Target, the superoxide response transcriptional regulator SoxS of Enterobacterales: MAHQEIIETLTQWIDEHIDQPLNIDVVAKKSGYSKWYLQRMFRTVKHKTLGDYIRQRRLEMAARELRNTQRPIFDIAMDYGYVSQQTFSRVFRREFDQTPTNYRQHA

Starting binder, a 120-residue nanobody (VHH): QLQLVESGGGLVQAGGSMRLSCAASGTFNLILMGWHRQAPGKQRELVARIYMTLPNYDDSVKGRFTISRDNTKNTVYLQMNSLKVEDTAVYYCAARPSSGDPDGPASDYWGQGTQVTVSS

Here is the predicted structure of the unmutated complex.
Amino acid sequence: MAHQEIIETLTQWIDEHIDQPLNIDVVAKKSGYSKWYLQRMFRTVKHKTLGDYIRQRRLEMAARELRNTQRPIFDIAMDYGYVSQQTFSRVFRREFDQTPTNYRQHA
Amino acid sequence: QLQLVESGGGLVQAGGSMRLSCAASGTFNLILMGWHRQAPGKQRELVARIYMTLPNYDDSVKGRFTISRDNTKNTVYLQMNSLKVEDTAVYYCAARPSSGDPDGPASDYWGQGTQVTVSS
């Protein structure tokens, strides 16, 4: 119960900051918990690691931007913390089975 | 091991509605869940997918079908409205668990399917 409330509050904060530089170290420092303890709580409540949540949420938000805007794919990739458009495209294709360009055109 | 169980299929008249459900066993981190269908003599094709909360639809079902999920139960739903004879197929639930390795191979798990038959 207490872990569930802590994690829900933390995920709300993560969601509000998801389009900015955000990594596991930043979230752990914000929460005041060790990365290990935070991961244990997150697995219990969300059934995924904190890193998986951030990665999946970023990719979800990037996909929404591809669908809802005409912003350059490069800019979207940079906004969600990818080091290059090539890296973003590879991860996106793995998770969505199509390129960001194709997704935008067919969404 | 992850198992997917579809339910809700059956016979419906054209213009009718039907709701499919798919429950996944266990507490797996399922990043992508969805529905595919296979009509007689055709290849299995994507119907709808949901990534976390973001749905995607094949053009043939947009506006008629709605995918949703309940992560507390690892369950995905497909609400099918305004059904057409061409929607007749075996509908398969699919899920992709997180690998934890963003560069690792992705594997989909499949249910055994549920028959949807739309009569005119």

The site on SoxS was mostly helical and involved two stretches, His47 to Arg67 and Arg90 to Ala107. The nanobody's CDR2 lay across both, around target Glu60 and Phe96. CDR1 reached target Lys48 and Gln56, while CDR3 made polar contacts with target Arg90, Arg94, Glu95 and Asp97.

All structures and outcomes here come from computation, not from measurement. Numbering is sequential along each chain and follows no antibody scheme. Every edit was made in the binder, on the best design so far, called the parent.

## Design 1

Tyr51Asp + Ser99Glu + Asp103Glu was predicted to diminish binding greatly. In the parent, binder Tyr51 rested against target Gln56, Leu59, Glu60, Glu95 and Phe96, while binder Ser99 and Asp103 engaged target Arg94 and Arg90. The variant could not be placed reliably. A short acid between two target glutamates seems a poor substitute for an aromatic ring, although the other edits may have contributed.

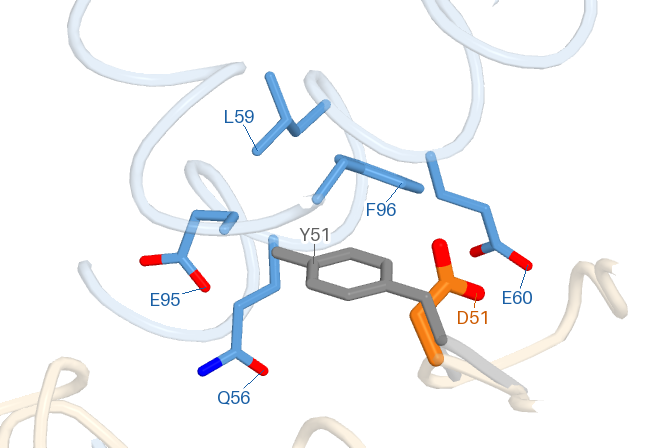
Tyr51Asp laid onto the parent's pose, with the old side chain gray, the new one orange, and target Gln56, Leu59, Glu60, Glu95 and Phe96 blue. Here and below, any dashes link polar atoms that lie close in one sampled model; the description keeps to bonds found in a majority of the models.

## Design 2

With Asn29Trp + Thr53His, the modelled interaction became much weaker. Binder Asn29 had hydrogen-bonded to target Lys48, and binder Thr53 to target Glu60 and Arg64. No dependable binding mode emerged, and either bulky ring may have disrupted the bonds made by its small polar predecessor.

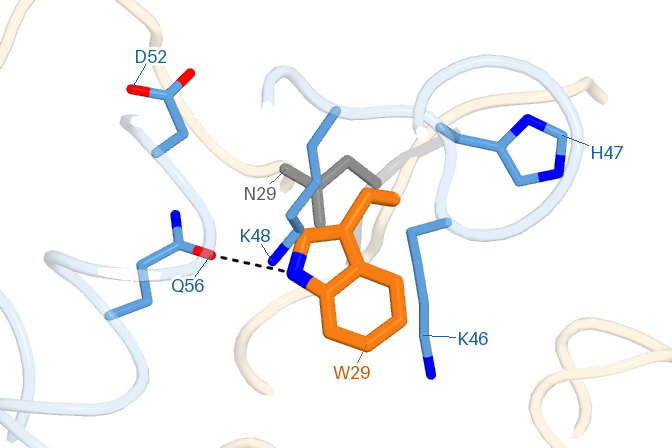
Asn29Trp with target Lys46, His47, Lys48, Asp52 and Gln56.

## Design 3

Ser98Gly was predicted to be neutral and was not kept. This CDR3 serine only grazed target Asp52, Arg55 and Gln56, and glycine made no lasting contact, suggesting that the side chain contributed little in this parent.

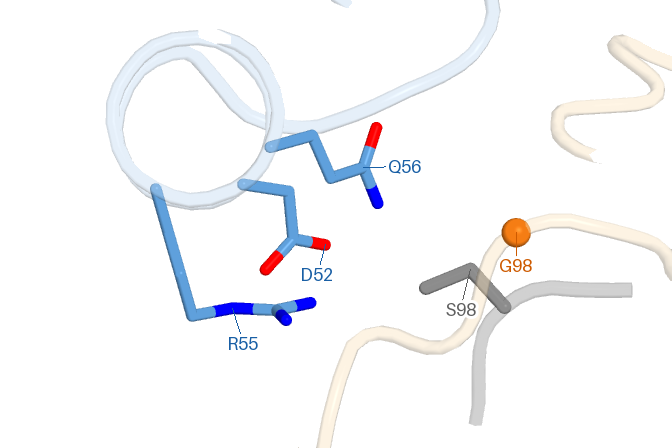
Ser98Gly beside target Asp52, Arg55 and Gln56.

## Design 4

For Ala106Trp, the predicted effect was negative. The CDR3 alanine had only brushed target Arg94, and the variant's placement was uncertain. So marginal a contact does not explain the result, although an indole might crowd the neighbouring loop.

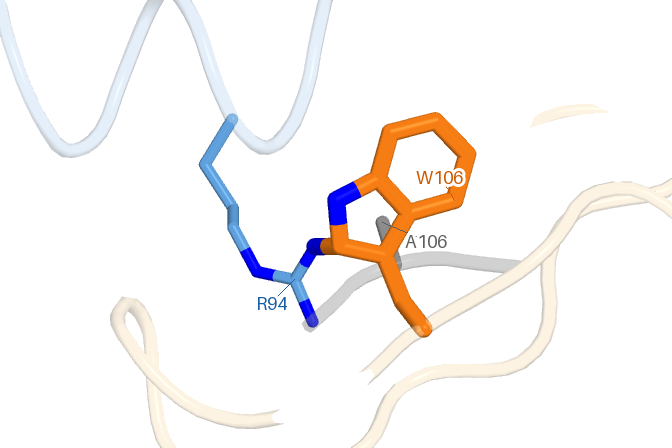
Ala106Trp near target Arg94.

## Design 5

Met52Tyr + Thr53Gly + Leu54His was predicted to be strongly deleterious. Binder Met52 had lain against target Tyr53, Gln56, Arg57 and Glu60, and binder Leu54 against target Glu60, Ala63, Arg64, Arg67 and Phe96. Aliphatic side chains suit the hydrocarbon stems of such charged residues. Replacing both with rings while removing the threonine hydroxyl probably spoiled the fit of CDR2, and no convincing complex was obtained.

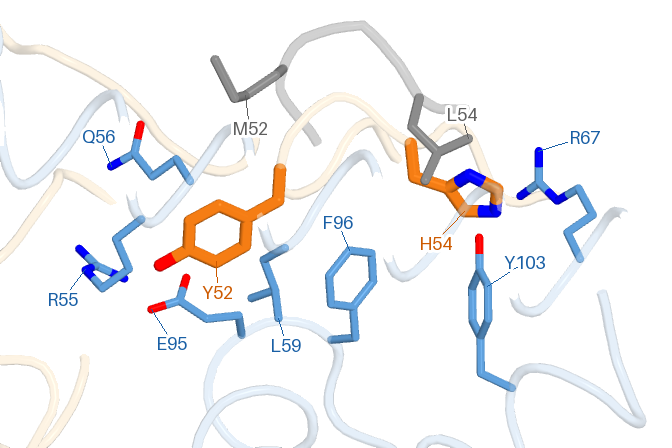
Met52Tyr and Leu54His laid onto the parent's pose, with target residues including Gln56, Arg67 and Phe96.

## Design 6

Met52Leu + Pro102Gly had a large negative predicted effect, leaving the binding mode unresolved. Branched leucine may not follow the target helix from Tyr53 to Glu60 as flexible methionine did. Alternatively, glycine may have loosened CDR3, where the Pro102 backbone had hydrogen-bonded to target Arg94.

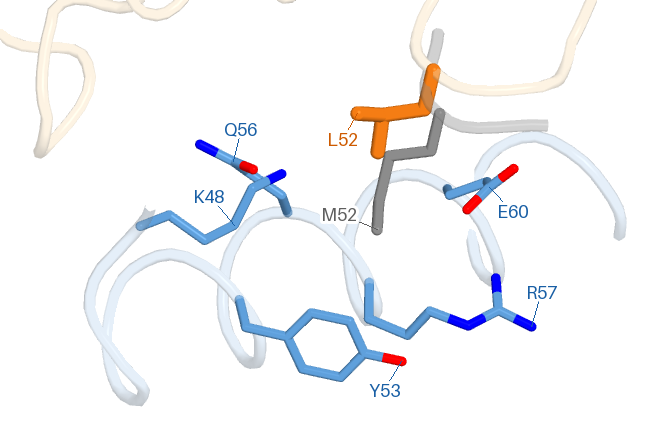
Met52Leu with target Lys48, Tyr53, Gln56, Arg57 and Glu60.

## Design 7

Asn56Gln + Gly100Pro was predicted to boost binding, and both edits were carried forward. Binder Asn56 had hydrogen-bonded to target Arg67 and Tyr103. The longer glutamine bonded to target Gln98 instead and still leaned on the tyrosine. Binder Pro100 made no persistent contact but may have stiffened CDR3. New hydrogen bonds also joined binder Tyr51 to target Glu95 and binder Ser98 to target Arg55. Neither edit was tested alone.

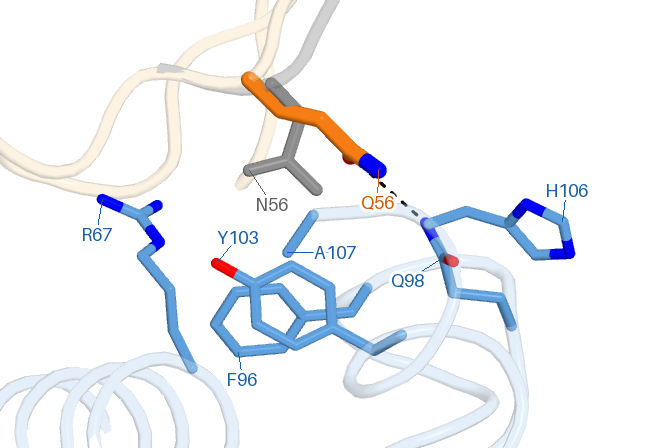
Asn56Gln among target residues including Arg67, Gln98 and Tyr103.

## Design 8

Tyr51Phe + Leu54Thr was predicted to be very harmful, and no reliable complex was modelled. Phenylalanine keeps the ring but lacks the hydroxyl available for bonding to target Glu95. Threonine offers less nonpolar surface than leucine to target Ala63, Arg64 and Phe96. Either loss could have mattered.

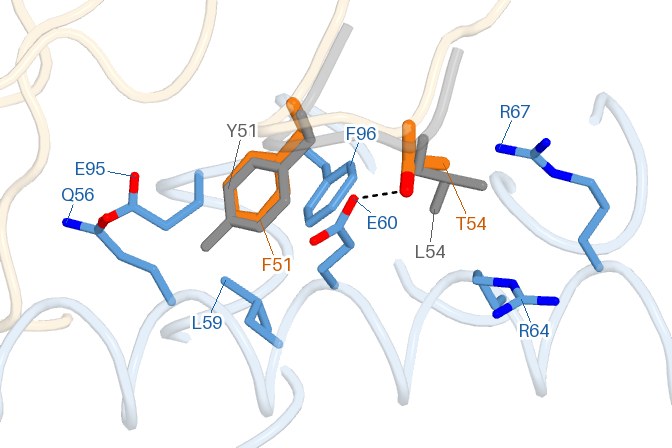
Tyr51Phe and Leu54Thr with target residues including Glu60, Arg64, Glu95 and Phe96.

## Design 9

Leu30Tyr + Ser99His + Pro102Val weakened the modelled interaction. None of the new residues held a steady contact. Target Arg94 lost its hydrogen bonds to binder Ser99 and the Asp101 backbone, and target Arg55 lost its bond to binder Ser98. This suggests a disturbed CDR3, though an indirect effect of binder Tyr30 remains possible.

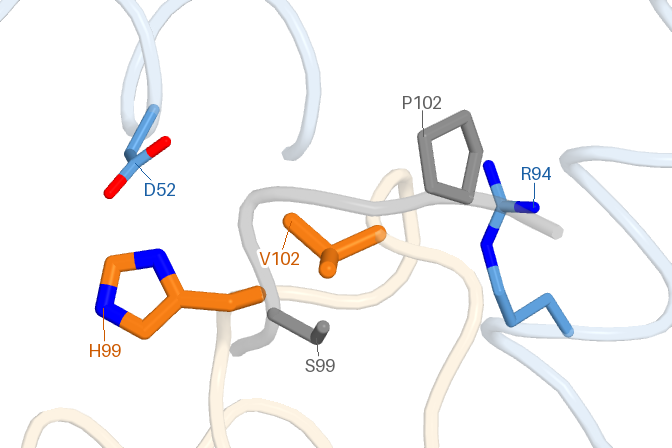
Ser99His and Pro102Val with target Asp52 and Arg94.

## Design 10

The predicted effect of Ile31Ser + Arg96Glu + Gly104Glu was strongly negative. Binder Arg96 had formed a salt bridge with target Asp97, so reversing its charge probably introduced repulsion. The other edits put at risk the packing of binder Ile31 on target Gln56 and Glu95, and the backbone bond from binder Gly104 to target Arg94. The variant had no trustworthy placement.

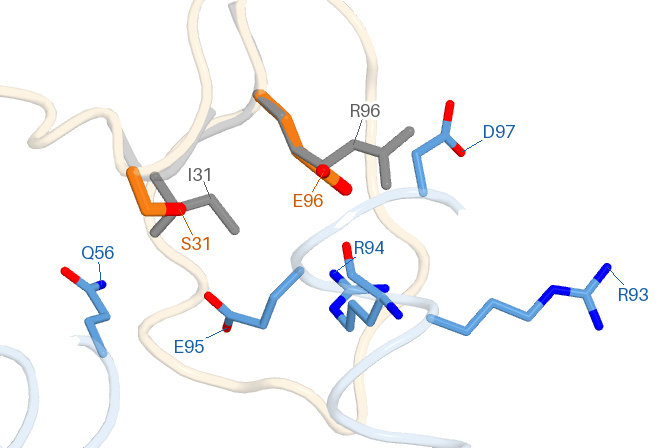
Arg96Glu and Ile31Ser laid onto the parent's pose, with target Gln56, Arg93, Arg94, Glu95 and Asp97.

## Design 11

Leu54Val + Asp103Gly was predicted to diminish binding. The shorter valine still touched target Glu60 and Arg64, but no longer reached Ala63 or Phe96, and its backbone bond to Glu60 was gone. Glycine gave up the salt bridge with target Arg90. Both losses are plausible causes.

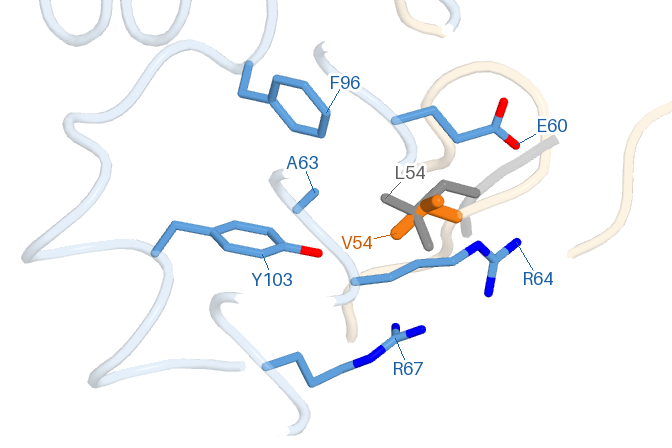
Leu54Val with target residues including Glu60, Ala63, Arg64 and Phe96.

## Design 12

Met52Tyr + Asp103Tyr was predicted to be deleterious. At binder position 52, tyrosine kept contact with target Gln56 and Glu60 but lost Tyr53 and Arg57, and the adjacent binder Thr53 lost its backbone bond to target Glu60. At binder position 103, the salt bridge gave way to a backbone bond with target Arg90 and packing against Arg90 and Val91. The new contacts apparently did not repay the losses.

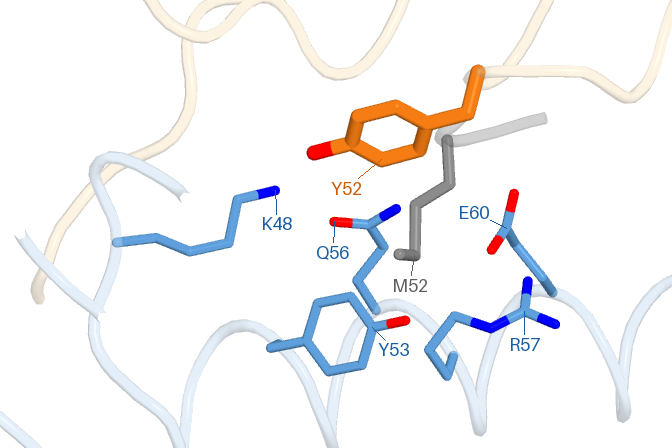
Met52Tyr beside target Lys48, Tyr53, Gln56, Arg57 and Glu60.

## Design 13

Asn29Asp + Pro55Ala left the modelled interaction essentially unchanged, and the parent was retained. Binder Asp29 gained a salt bridge with target Lys48 and hydrogen-bonded to target Gln56 in place of Asp52. Binder Ala55 preserved the backbone bond to target Arg67. Losses elsewhere, including the bond from binder Tyr51 to target Glu95, may have offset the new charge pair.

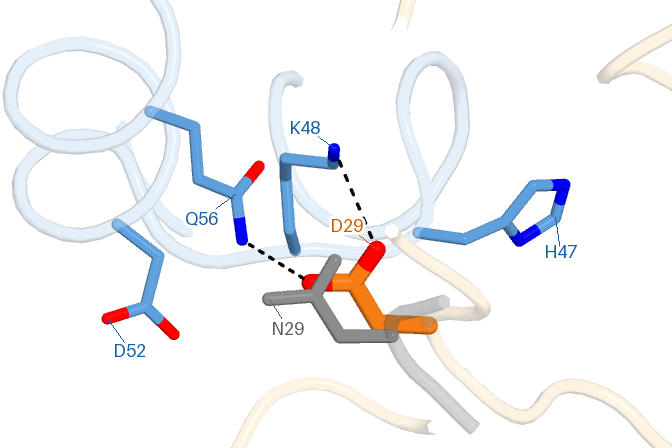
Asn29Asp with target His47, Lys48, Asp52 and Gln56.

## Design 14

Gln56Leu + Arg96Lys was predicted to be harmful. Leucine, which has no amide, lost the bond to target Gln98 and touched target Ala107 instead of Tyr103. Lysine maintained the salt bridge with target Asp97 but not the bond to the target Arg94 backbone. Charge alone may therefore not replace arginine's branched hydrogen-bonding group, although the edits were not separated.

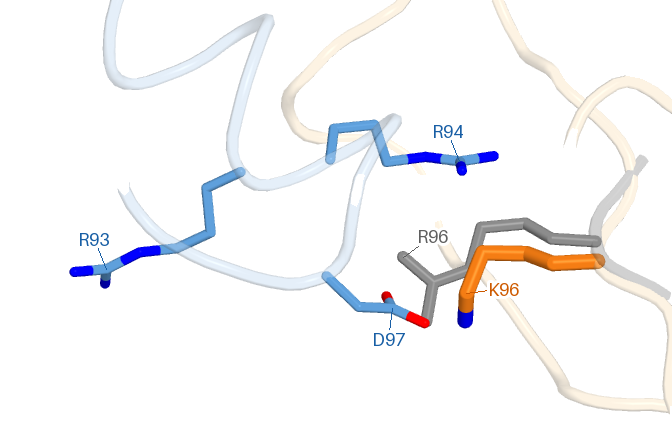
Arg96Lys with target Arg93, Arg94 and Asp97.

## Design 15

Pro97Leu strengthened the modelled interaction and was carried forward. Neither residue contacted SoxS consistently. The backbone of binder Pro102 gained a bond to target Arg94, while binder Ser98 and Ser99 lost hydrogen bonds and Ile31 lost contact with target Gln56. These changes do not readily explain the gain; removing the proline may have let CDR3 settle differently.

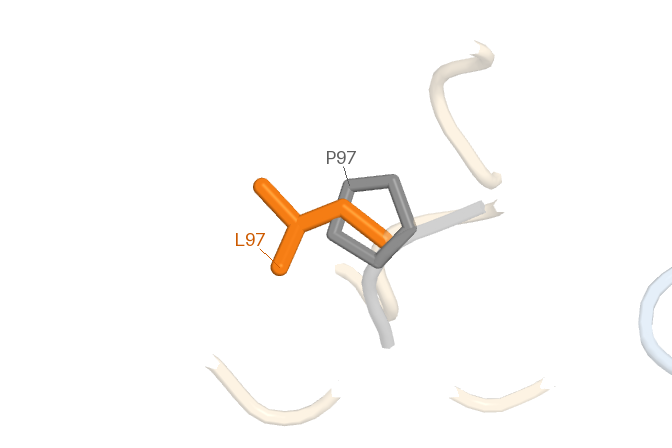
Pro97Leu, with no target residue near enough to be drawn.

## Design 16

Leu30Ile was predicted to be harmless but offered no advantage and was not adopted. The CDR1 leucine had only skimmed target Lys48, and isoleucine made no regular contact, consistent with a peripheral position. Binder Ser99 regained its bond to target Arg94 without evident benefit.

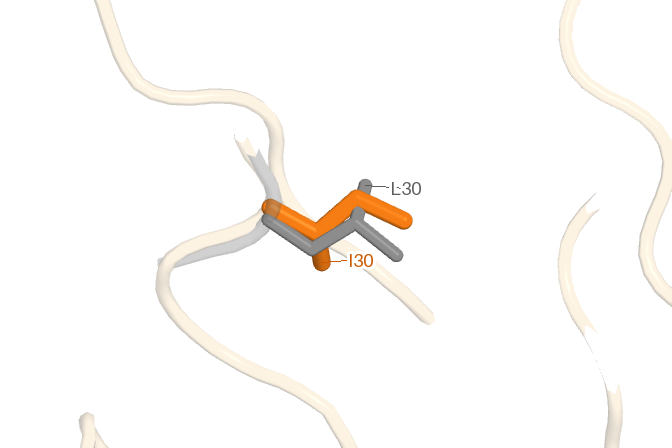
Leu30Ile, with no target residue within drawing range.

## Design 17

With Thr27Arg + Arg49Trp + Leu54Asn, predicted binding diminished sharply and no well-defined complex remained. Binder Thr27 had touched target His47, and binder Arg49 had paired with target Asp97 and hydrogen-bonded to Gln98. Tryptophan cannot supply that charge, and asparagine probably suits the patch around target Ala63 less well than leucine. The share of each edit is unknown.

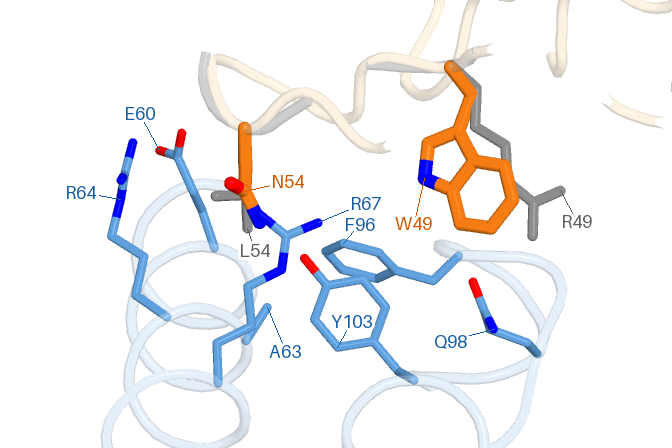
Leu54Asn and Arg49Trp laid onto the parent's pose, with target residues including Ala63, Arg64, Phe96 and Gln98.

## Design 18

Asn29Asp + Ile31Val + Ala106Pro was predicted to be helpful, and this variant became the parent. Binder Asp29 again paired with target Lys48 and bonded to target Gln56, despite lying near the like-charged target Asp52. Valine rested on target Gln56, whereas isoleucine had touched Glu95. Proline, like alanine, hardly reached target Arg94 but may have steadied CDR3. Binder Arg49 and framework Lys62 gained bonds to the target backbone at Phe96 and Ala107, respectively. Because Asn29Asp also appeared in a neutral design, its salt bridge cannot be given sole credit.

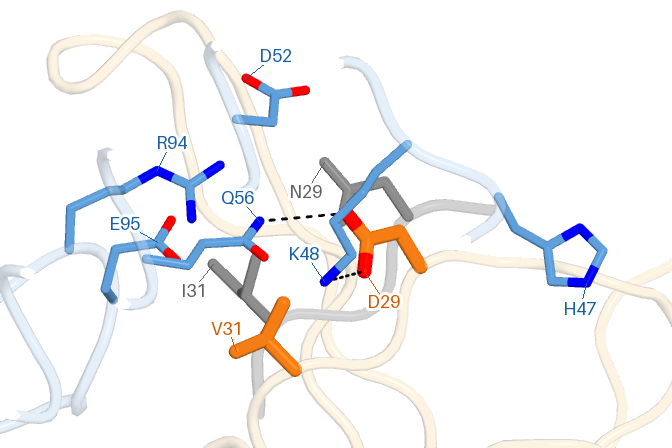
Asn29Asp and Ile31Val with target residues including Lys48, Asp52, Gln56 and Glu95.

## Design 19

Gln56Lys made the modelled interaction far weaker. The binder's glutamine had bonded to target Gln98 and lain against target Tyr103, whereas the lysine variant could not be positioned with confidence. The neutral amide thus appears valuable, and a positive charge may also be unwelcome near target Arg67.

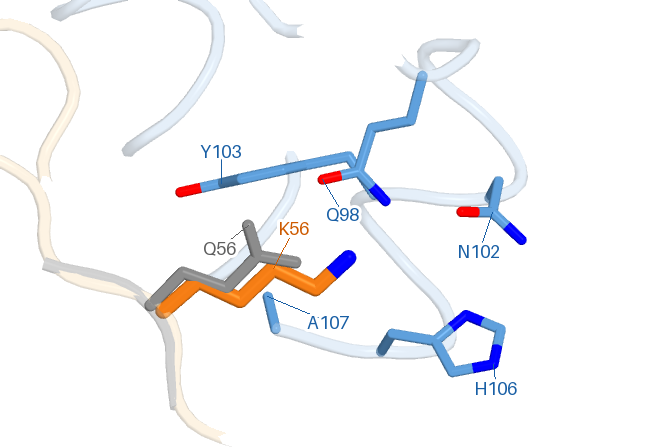
Gln56Lys laid onto the parent's pose, with target Gln98, Asn102, Tyr103, His106 and Ala107.

## Final design and target preferences

Design 18 was the best overall, with a modelled interaction far stronger than that of the start. It carried Asn29Asp + Ile31Val + Asn56Gln + Pro97Leu + Gly100Pro + Ala106Pro.

Final sequence: QLQLVESGGGLVQAGGSMRLSCAASGTFDLVLMGWHRQAPGKQRELVARIYMTLPQYDDSVKGRFTISRDNTKNTVYLQMNSLKVEDTAVYYCAARLSSPDPDGPPSDYWGQGTQVTVSS

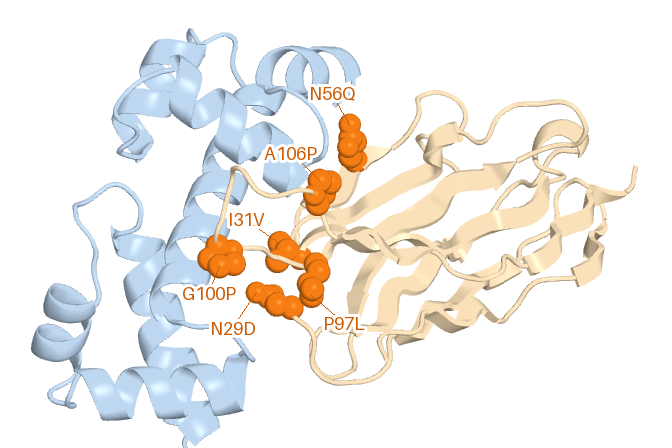
The whole final complex, with SoxS pale blue, the nanobody pale orange, and side chains that differ from the start as orange spheres.

The predictions favor a binder whose CDR2 fits closely around target Glu60. That fit used tyrosine at 51 for packing and a bond to target Glu95, flexible methionine at 52, threonine at 53 for bonds to target Glu60 and Arg64, and leucine at 54 to cover target Ala63. Every design altering these positions was predicted to bind less well, though always with several edits at once. At binder position 56, a neutral amide was preferred, with glutamine reaching target Gln98.

Around this core, the predictions favor complementary charges: binder Arg49 and Arg96 for target Asp97, binder Asp103 for target Arg90 and, less certainly, binder Asp29 for target Lys48. They also favor a CDR3 that offers its backbone to target Arg94, with leucine over proline at 97 and possibly prolines at 100 and 106, all presumably acting through loop shape. The clearest things to avoid in the binder are lysine at 56 and tryptophan at 106. The combined edits further argue against rings at 52, shorter or polar residues at 54, and removing or reversing the paired charges.